# Designing a nanobody against a Hoyosella ribonuclease P protein

The target is the protein component of ribonuclease P from Hoyosella.

Target sequence: MLPPANRIRSHREFTKTVRGGVKVGQRDIVLYILRSDETELARTGGPRFGLIVSKAVGNAVERHRVSRVLRHAISRVCANVDWRADVVVRALPRSRDSSYFEMIHQLERGLSRADVLAGAR

Starting nanobody, numbered sequentially along the chain: QVQLVESGGGSVQAGGSLRLSCAASGYTISDLTIAWFRQAPGKGDERVAVITARLSITNYADSVKGRFTISQDNAKNTVYLQMNSLKPEDTALYYCASRVPGGRGGKYPNWGQGTQVTVSS

Folding the sequences together gives this model.
Amino acid sequence: MLPPANRIRSHREFTKTVRGGVKVGQRDIVLYILRSDETELARTGGPRFGLIVSKAVGNAVERHRVSRVLRHAISRVCANVDWRADVVVRALPRSRDSSYFEMIHQLERGLSRADVLAGAR
Amino acid sequence: QVQLVESGGGSVQAGGSLRLSCAASGYTISDLTIAWFRQAPGKGDERVAVITARLSITNYADSVKGRFTISQDNAKNTVYLQMNSLKPEDTALYYCASRVPGGRGGKYPNWGQGTQVTVSS
Repeated sequence: MLPPANRIRSHREFTKTVRGGVKVGQRDIVLYILRSDETELARTGGPRFGLIVSKAVGNAVERHRVSRVLRHAISRVCANVDWRADVVVRALPRSRDSSYFEMIHQLERGLSRADVLAGAR
Repeated sequence: QVQLVESGGGSVQAGGSLRLSCAASGYTISDLTIAWFRQAPGKGDERVAVITARLSITNYADSVKGRFTISQDNAKNTVYLQMNSLKPEDTALYYCASRVPGGRGGKYPNWGQGTQVTVSS
């Protein structure tokens, strides 16, 4: 499970990430990645994550499973994410059938796509 | 601390090919994002190619797309830039640079010394 410092804390921050972040799609999830300006030095504790698992994914049992699988997969990849990034992960309906390892792969691929698009010198 | 050593530069006629090498030590390249930059006289740096080696996810500048290919050899801990159909405007000092994926806001803290590529008409 992610420690509190690695969770998006407020609805405002969550909305800011979805509306202003870079959108990167995968088979079963969509990522929204928003990097803080380097001048935001008060921020500590590493990257922050939020989840969107809507009723489109399935019933309450299915959504709980998808949320749990995603949280575990996110904790696995957390160290490879920019410490200033906020990442919202939206589960698509197909995520109902995704394995833990498929989620790790898609998170890594999506984060890597965002990473190679970022940065100049 | 990552150390990067470029090689493979030289002089070639327009239409020719060269392969640049970036040998890394201090880290396994599968843990890095590695990019090739070039600096032509009187111009700023241009990132021409980048690879996140773990998943072989790449990106290219429009100016080299279709002509240059970035690749890796994990056994040799080396990243390559294959440069085909070279043009005089490709003349530049070529540098490889590395960063940890997602780190430092997309900036590259580690740079090689560079290798000169000269393309004559």

All structures here are models, and every effect on binding is predicted from them rather than measured.

## Step 1: I57V

With I57V in CDR2, predicted affinity rises. The isoleucine lies against R109, S112, R113 and V116 on a target helix, and valine, one carbon shorter, keeps all but R109. A compact branched side chain seems sufficient here, although the contacts do not explain the gain. The variant becomes the parent sequence.

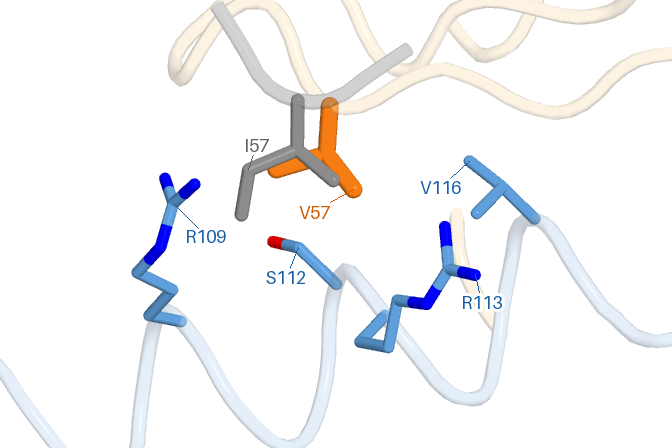
I57V beside target R109, S112, R113 and V116, with the old side chain gray, the new one orange and target residues blue. Throughout, dashed lines are the polar contacts of just the one model drawn; the text follows the consensus of the predictions, so the two can differ.

## Step 2: G102F

G102F, in CDR3, is predicted to be harmless but no improvement. Glycine offers only a backbone hydrogen bond to target D115. Phenylalanine keeps it, adds another to R35, and rests against a largely nonpolar patch including I33, W83, A85, L111 and A114. Meanwhile, binder T52 trades its hydrogen bond to D115 for contact with V116, which may offset the added burial. The parent sequence is unchanged.

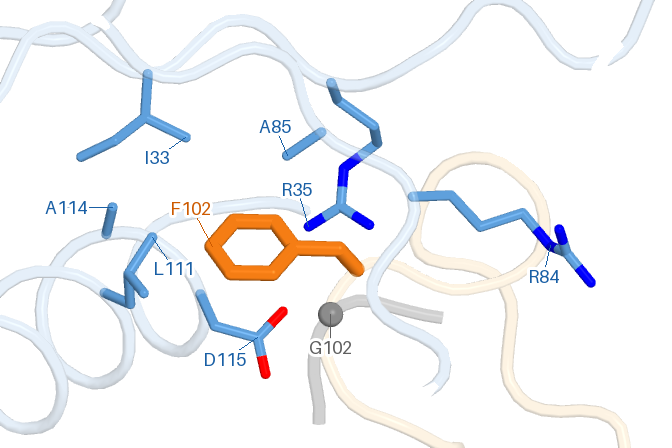
G102F with target I33, R35, A85, L111, A114 and D115.

## Step 3: T52R

The CDR2 edit T52R comes out far behind in the prediction. Threonine hydrogen-bonds to target D115 in the parent sequence, whereas the arginine variant cannot be placed reliably on the target. Arginine could in principle pair with aspartate, but it is probably too long for a position so close to the helix. The edit is dropped.

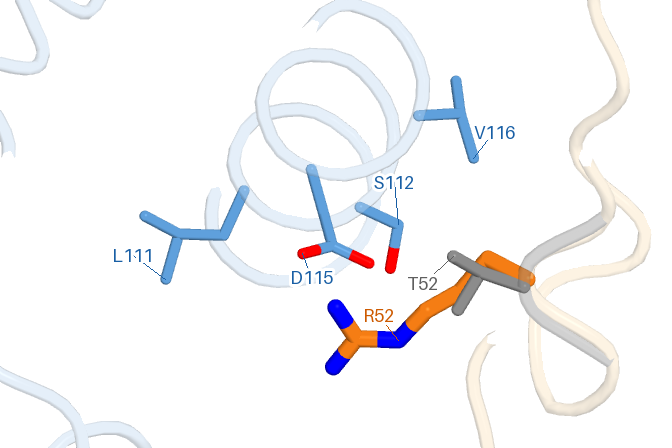
T52R laid onto the parent sequence's pose, near target L111, S112, D115 and V116.

## Step 4: G102F/G105T

With G102F/G105T in CDR3, the modelled interaction gets stronger. F102 retains the backbone hydrogen bond to target D115, and its ring now sits among V81, W83, L111, S112 and D115. Its backbone also bonds to that of D82. T105 only grazes target R35 and L41, where glycine made no lasting contact. Elsewhere, binder R104 gains a salt bridge to D82, and binder R99 is no longer close to the like charge of target R35.

Since G102F alone made no difference, threonine appears to matter in this pairing, perhaps by restricting a flexible loop. Both edits are carried forward.

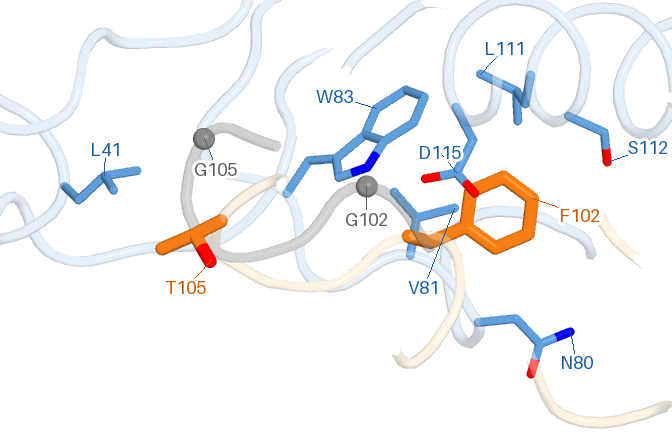
G102F/G105T with target L41, V81, W83, L111, S112 and D115.

## Step 5: F102Y/K107Y

F102Y/K107Y, also in CDR3, is computed to be strongly unfavorable. Y102 keeps the ring's neighbors and hydrogen-bonds to target S112, but loses the backbone bond to D82. Replacing K107 removes a salt bridge to target E38, and that tyrosine finds no lasting partner. Binder R104 also loses its contacts with D82's charge and with R84. Forfeiting two ion pairs could explain the decline, though the edits cannot be judged separately. Neither is kept.

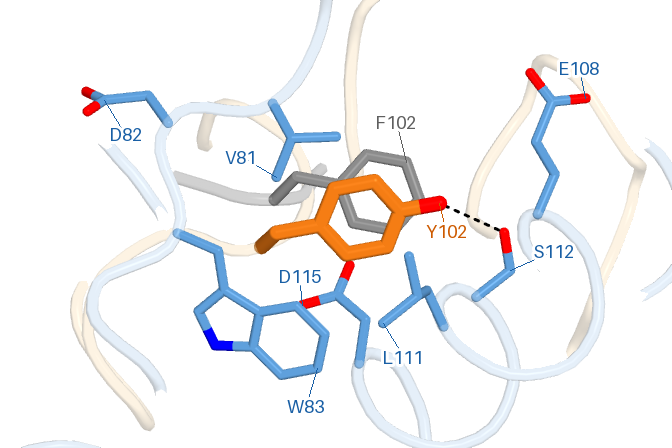
F102Y with target V81, W83, L111, S112 and D115.

## Step 6: N59P/R99N

Predicted affinity falls sharply with N59P/R99N, and the model gives no dependable binding geometry. N59, in CDR2, only brushes target R113, V116 and L117. R99, in CDR3, holds target D115 through both a salt bridge and a hydrogen bond to its backbone. Asparagine lacks the reach and charge to do the same, while proline could distort the strand at 59. Either could be responsible, and both are discarded.

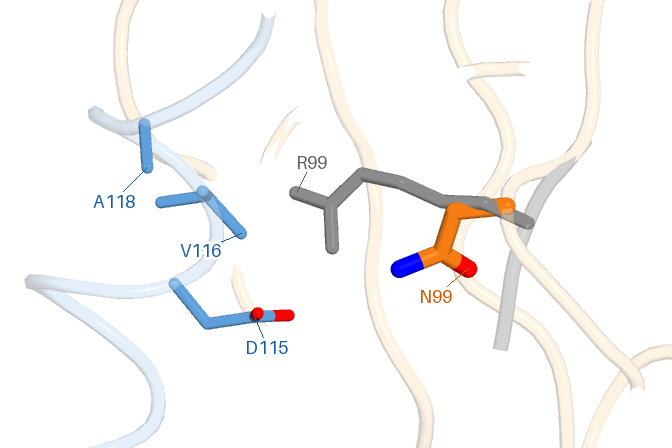
R99N laid onto the parent sequence's pose, near target D115, V116 and A118.

## Step 7: V57I/T105D

V57I/T105D leaves the modelled interaction about as strong as before. Isoleucine restores the CDR2 contact with target R109, while aspartate in CDR3 gives up threonine's faint contacts with R35 and L41. The acid forms no steady pair with R35. Both positions seem to have some latitude, unless opposing effects cancel. The parent sequence retains V57 and T105.

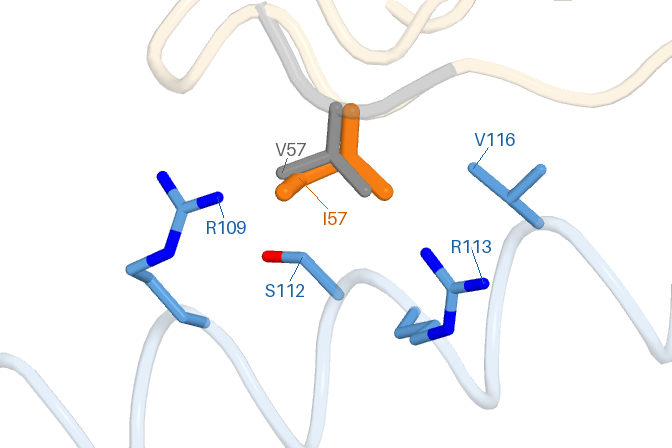
V57I beside target R109, S112, R113 and V116.

## Step 8: L55P

L55P, in CDR2, is predicted to be harmful. Proline touches target E108 and R109, just as leucine does, so the differences lie elsewhere. Binder V57 loses contact with V116, F102 loses its backbone bond to D82, and R47 shifts a hydrogen bond from A118 to G119. The rigid ring may reshape CDR2 and alter how the whole nanobody sits. Leucine stays.

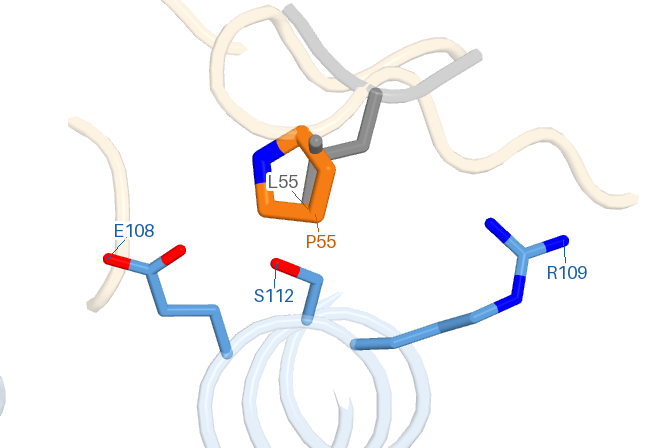
L55P beside target E108, R109 and S112.

## Step 9: V50F/F102T

The pair V50F/F102T comes out far behind in the prediction, with no trustworthy model of the complex. In the parent sequence, V50 of CDR2 rests on target V116, and F102 of CDR3 covers the patch around V81, W83 and L111. A ring at 50 may crowd the helix, and threonine at 102 would leave much of that patch uncovered. Their separate costs are unknown, and neither is adopted.

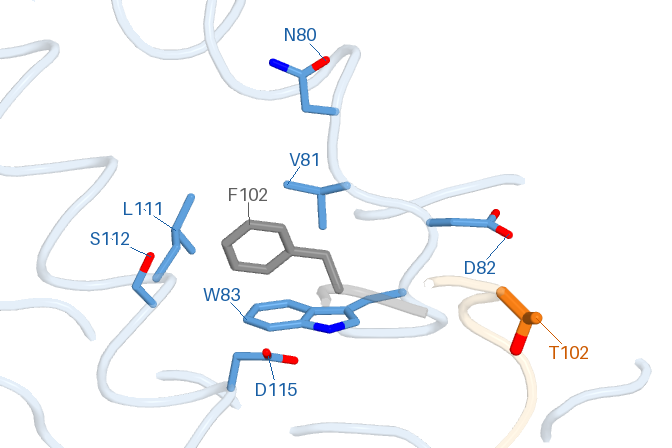
F102T laid onto the parent sequence's pose, near target V81, W83, L111 and D115.

## Step 10: R104N/T105S

The modelled interaction gets weaker with R104N/T105S in CDR3. R104 makes a salt bridge and a backbone hydrogen bond with target D82, and lies against R84 despite their like charges. Asparagine keeps only a slight contact with D82. Serine, near target R35 and E38, is as loosely engaged as threonine was. The lost arginine contacts are the likelier cause, although the pair does not isolate them. The parent sequence stands.

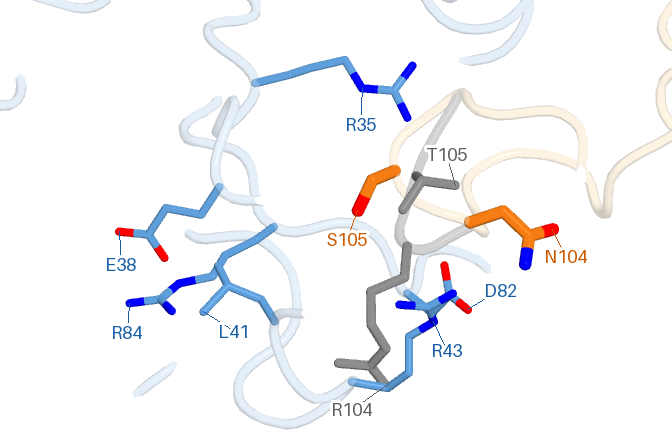
R104N/T105S with target R35, E38, L41, D82 and R84.

## Step 11: T33I/T52N

With T33I/T52N, predicted affinity rises substantially. In CDR1, position 33 exchanges a hydrogen bond to target D115 for nonpolar contact with V116. In CDR2, T52 has by now only marginal contact with D115 and V116, whereas asparagine hydrogen-bonds to S112. Binder R47 and N59 also settle against target L117. R104 gains a bond to the backbone of L41, while R104's salt bridge and F102's backbone bond to D82 both disappear.

The gain plausibly reflects a better match to the helix, with a hydrophobic side chain at V116 and an amide at the S112 hydroxyl. Credit belongs to the pair, and both edits join the parent sequence.

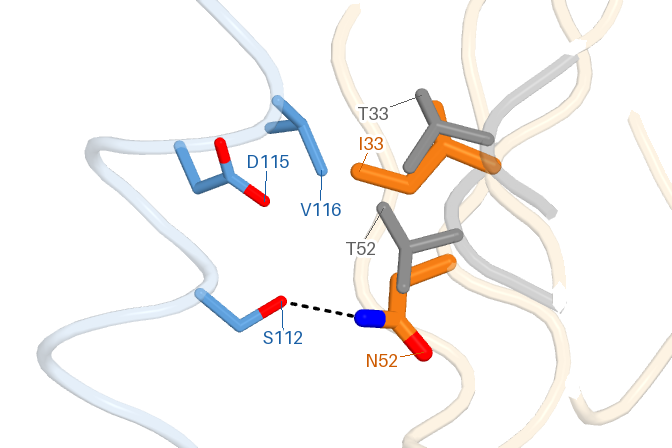
T33I/T52N beside target S112, D115 and V116.

## Step 12: R54E/R99I

R54E/R99I is computed to be highly unfavorable, and the variant has no reliable placement. R54 in CDR2 pairs with target E108, so glutamate would turn attraction into repulsion. Isoleucine at 99 in CDR3 can supply neither the salt bridge nor the side-chain hydrogen bond to D115. Both variants lacking R99 fare very poorly, which suggests an anchoring role, though each carries a second edit. The two arginines remain.

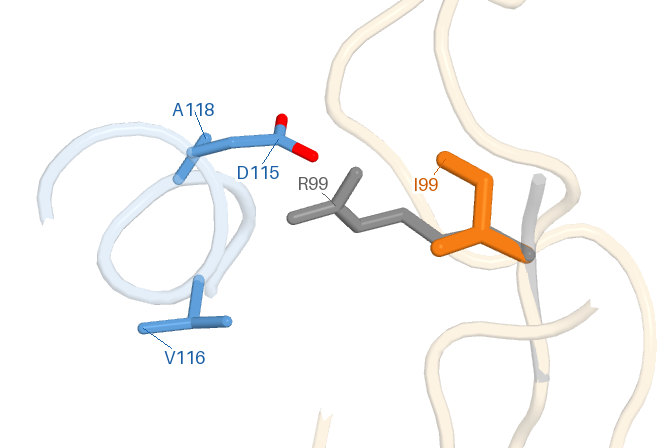
R99I laid onto the parent sequence's pose, near target D115, V116 and A118.

## Step 13: Y108D

Y108D, in CDR3, is predicted to be very harmful. Tyrosine lies against G119 in the target's C-terminal tail, where the absence of a side chain lets a flat ring approach the backbone. The short, charged aspartate makes no lasting contact. Framework R47 gains contact with G119 but loses its hold on L117, and binder V57 parts from V116. The ring may therefore support the surrounding interface too, and it is retained.

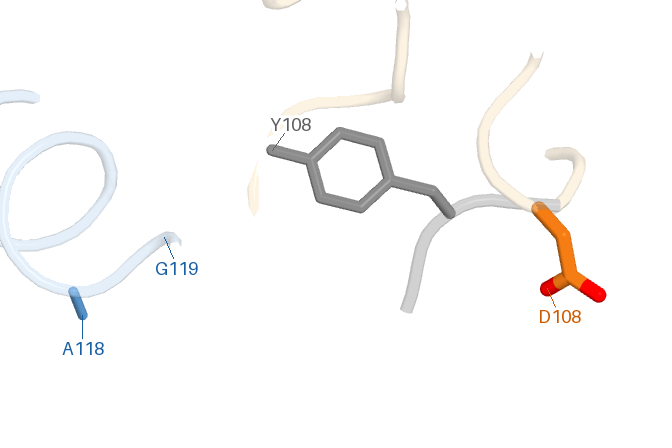
Y108D near target A118 and G119.

## Step 14: G106S

Predicted affinity is essentially unchanged by G106S in CDR3. Glycine skims target R35, A118 and G119, while serine makes firmer contact with A118. Binder R99 adds a bond to the A118 backbone, and R104 swaps its bond to L41 for the salt bridge to D82. These rearrangements seem to balance, and the edit is not carried forward.

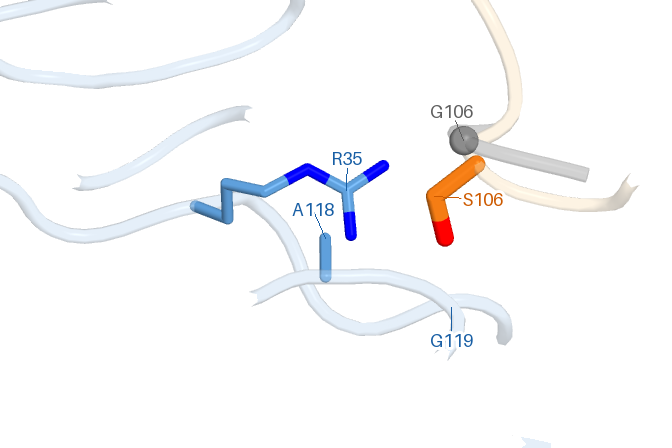
G106S near target R35, A118 and G119.

## Step 15: Y108V

With Y108V in CDR3, the modelled interaction gets much weaker, and no convincing pose emerges. Valine is uncharged, so the cost of aspartate here is unlikely to be a matter of charge alone. Both side chains probably lack the reach and flat surface with which tyrosine covers target G119. The edit is discarded.

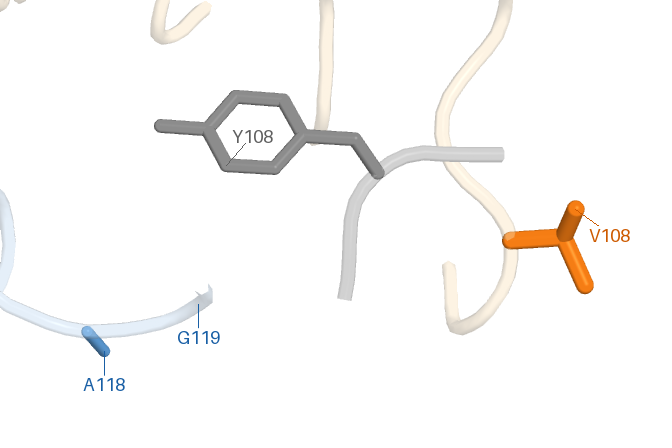
Y108V laid onto the parent sequence's pose, near target A118 and G119.

## Step 16: Y108W

Y108W comes out behind in the prediction, though by less than the other edits at this CDR3 position. Tryptophan preserves the contact with target G119 and adds a hydrogen bond to its backbone. However, binder R47 loses both its hydrogen bond and its side-chain contact with L117. An aromatic ring seems to suit the site, but the larger one may disturb its neighbors. Tyrosine stays.

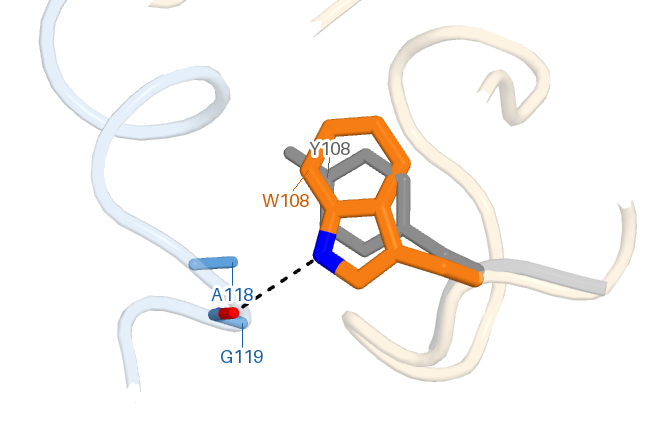
Y108W near target A118 and G119.

## The resulting design

The best design is that of step 11, carrying T33I/T52N/I57V/G102F/G105T. It comes out far ahead of the starting nanobody in the prediction, with a confidently modelled interface.

Final sequence: QVQLVESGGGSVQAGGSLRLSCAASGYTISDLIIAWFRQAPGKGDERVAVINARLSVTNYADSVKGRFTISQDNAKNTVYLQMNSLKPEDTALYYCASRVPFGRTGKYPNWGQGTQVTVSS

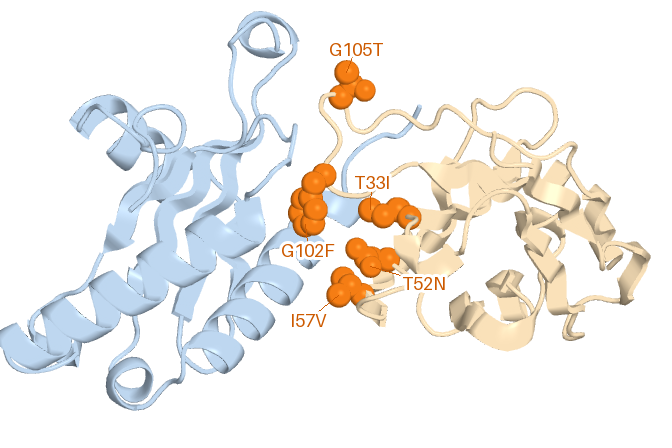
The final complex, with the target pale blue, the binder pale orange and side chains that differ from the start as orange spheres.

## What this target wants from a binder

The predictions favor a binder that covers the target's E108–L117 helix and the tail beyond it. Along the helix, they favor aliphatic side chains at binder positions 33, 50 and 57 around V116, leucine at 55, and asparagine at 52 facing S112. Arginines at 54 and 99 complement target E108 and D115, and phenylalanine at 102 covers the patch formed by V81, W83 and L111, although support for these comes from paired edits.

At the tail, tyrosine is the preferred residue tried at binder 108. Framework R47 bonds to the target backbone from V116 to G119, and framework D45 pairs with R121, but neither was varied. Binder 105 and 106 appear more tolerant, while a long, basic side chain seems useful at 104.

The predictions argue against arginine at 52, proline at 55, and small or oversized replacements at 108. Combinations that remove the binder's salt bridges to D115, E108 or E38 also fare poorly. A new contact is not enough in itself, and an edit is best judged by what it preserves across the rest of the interface.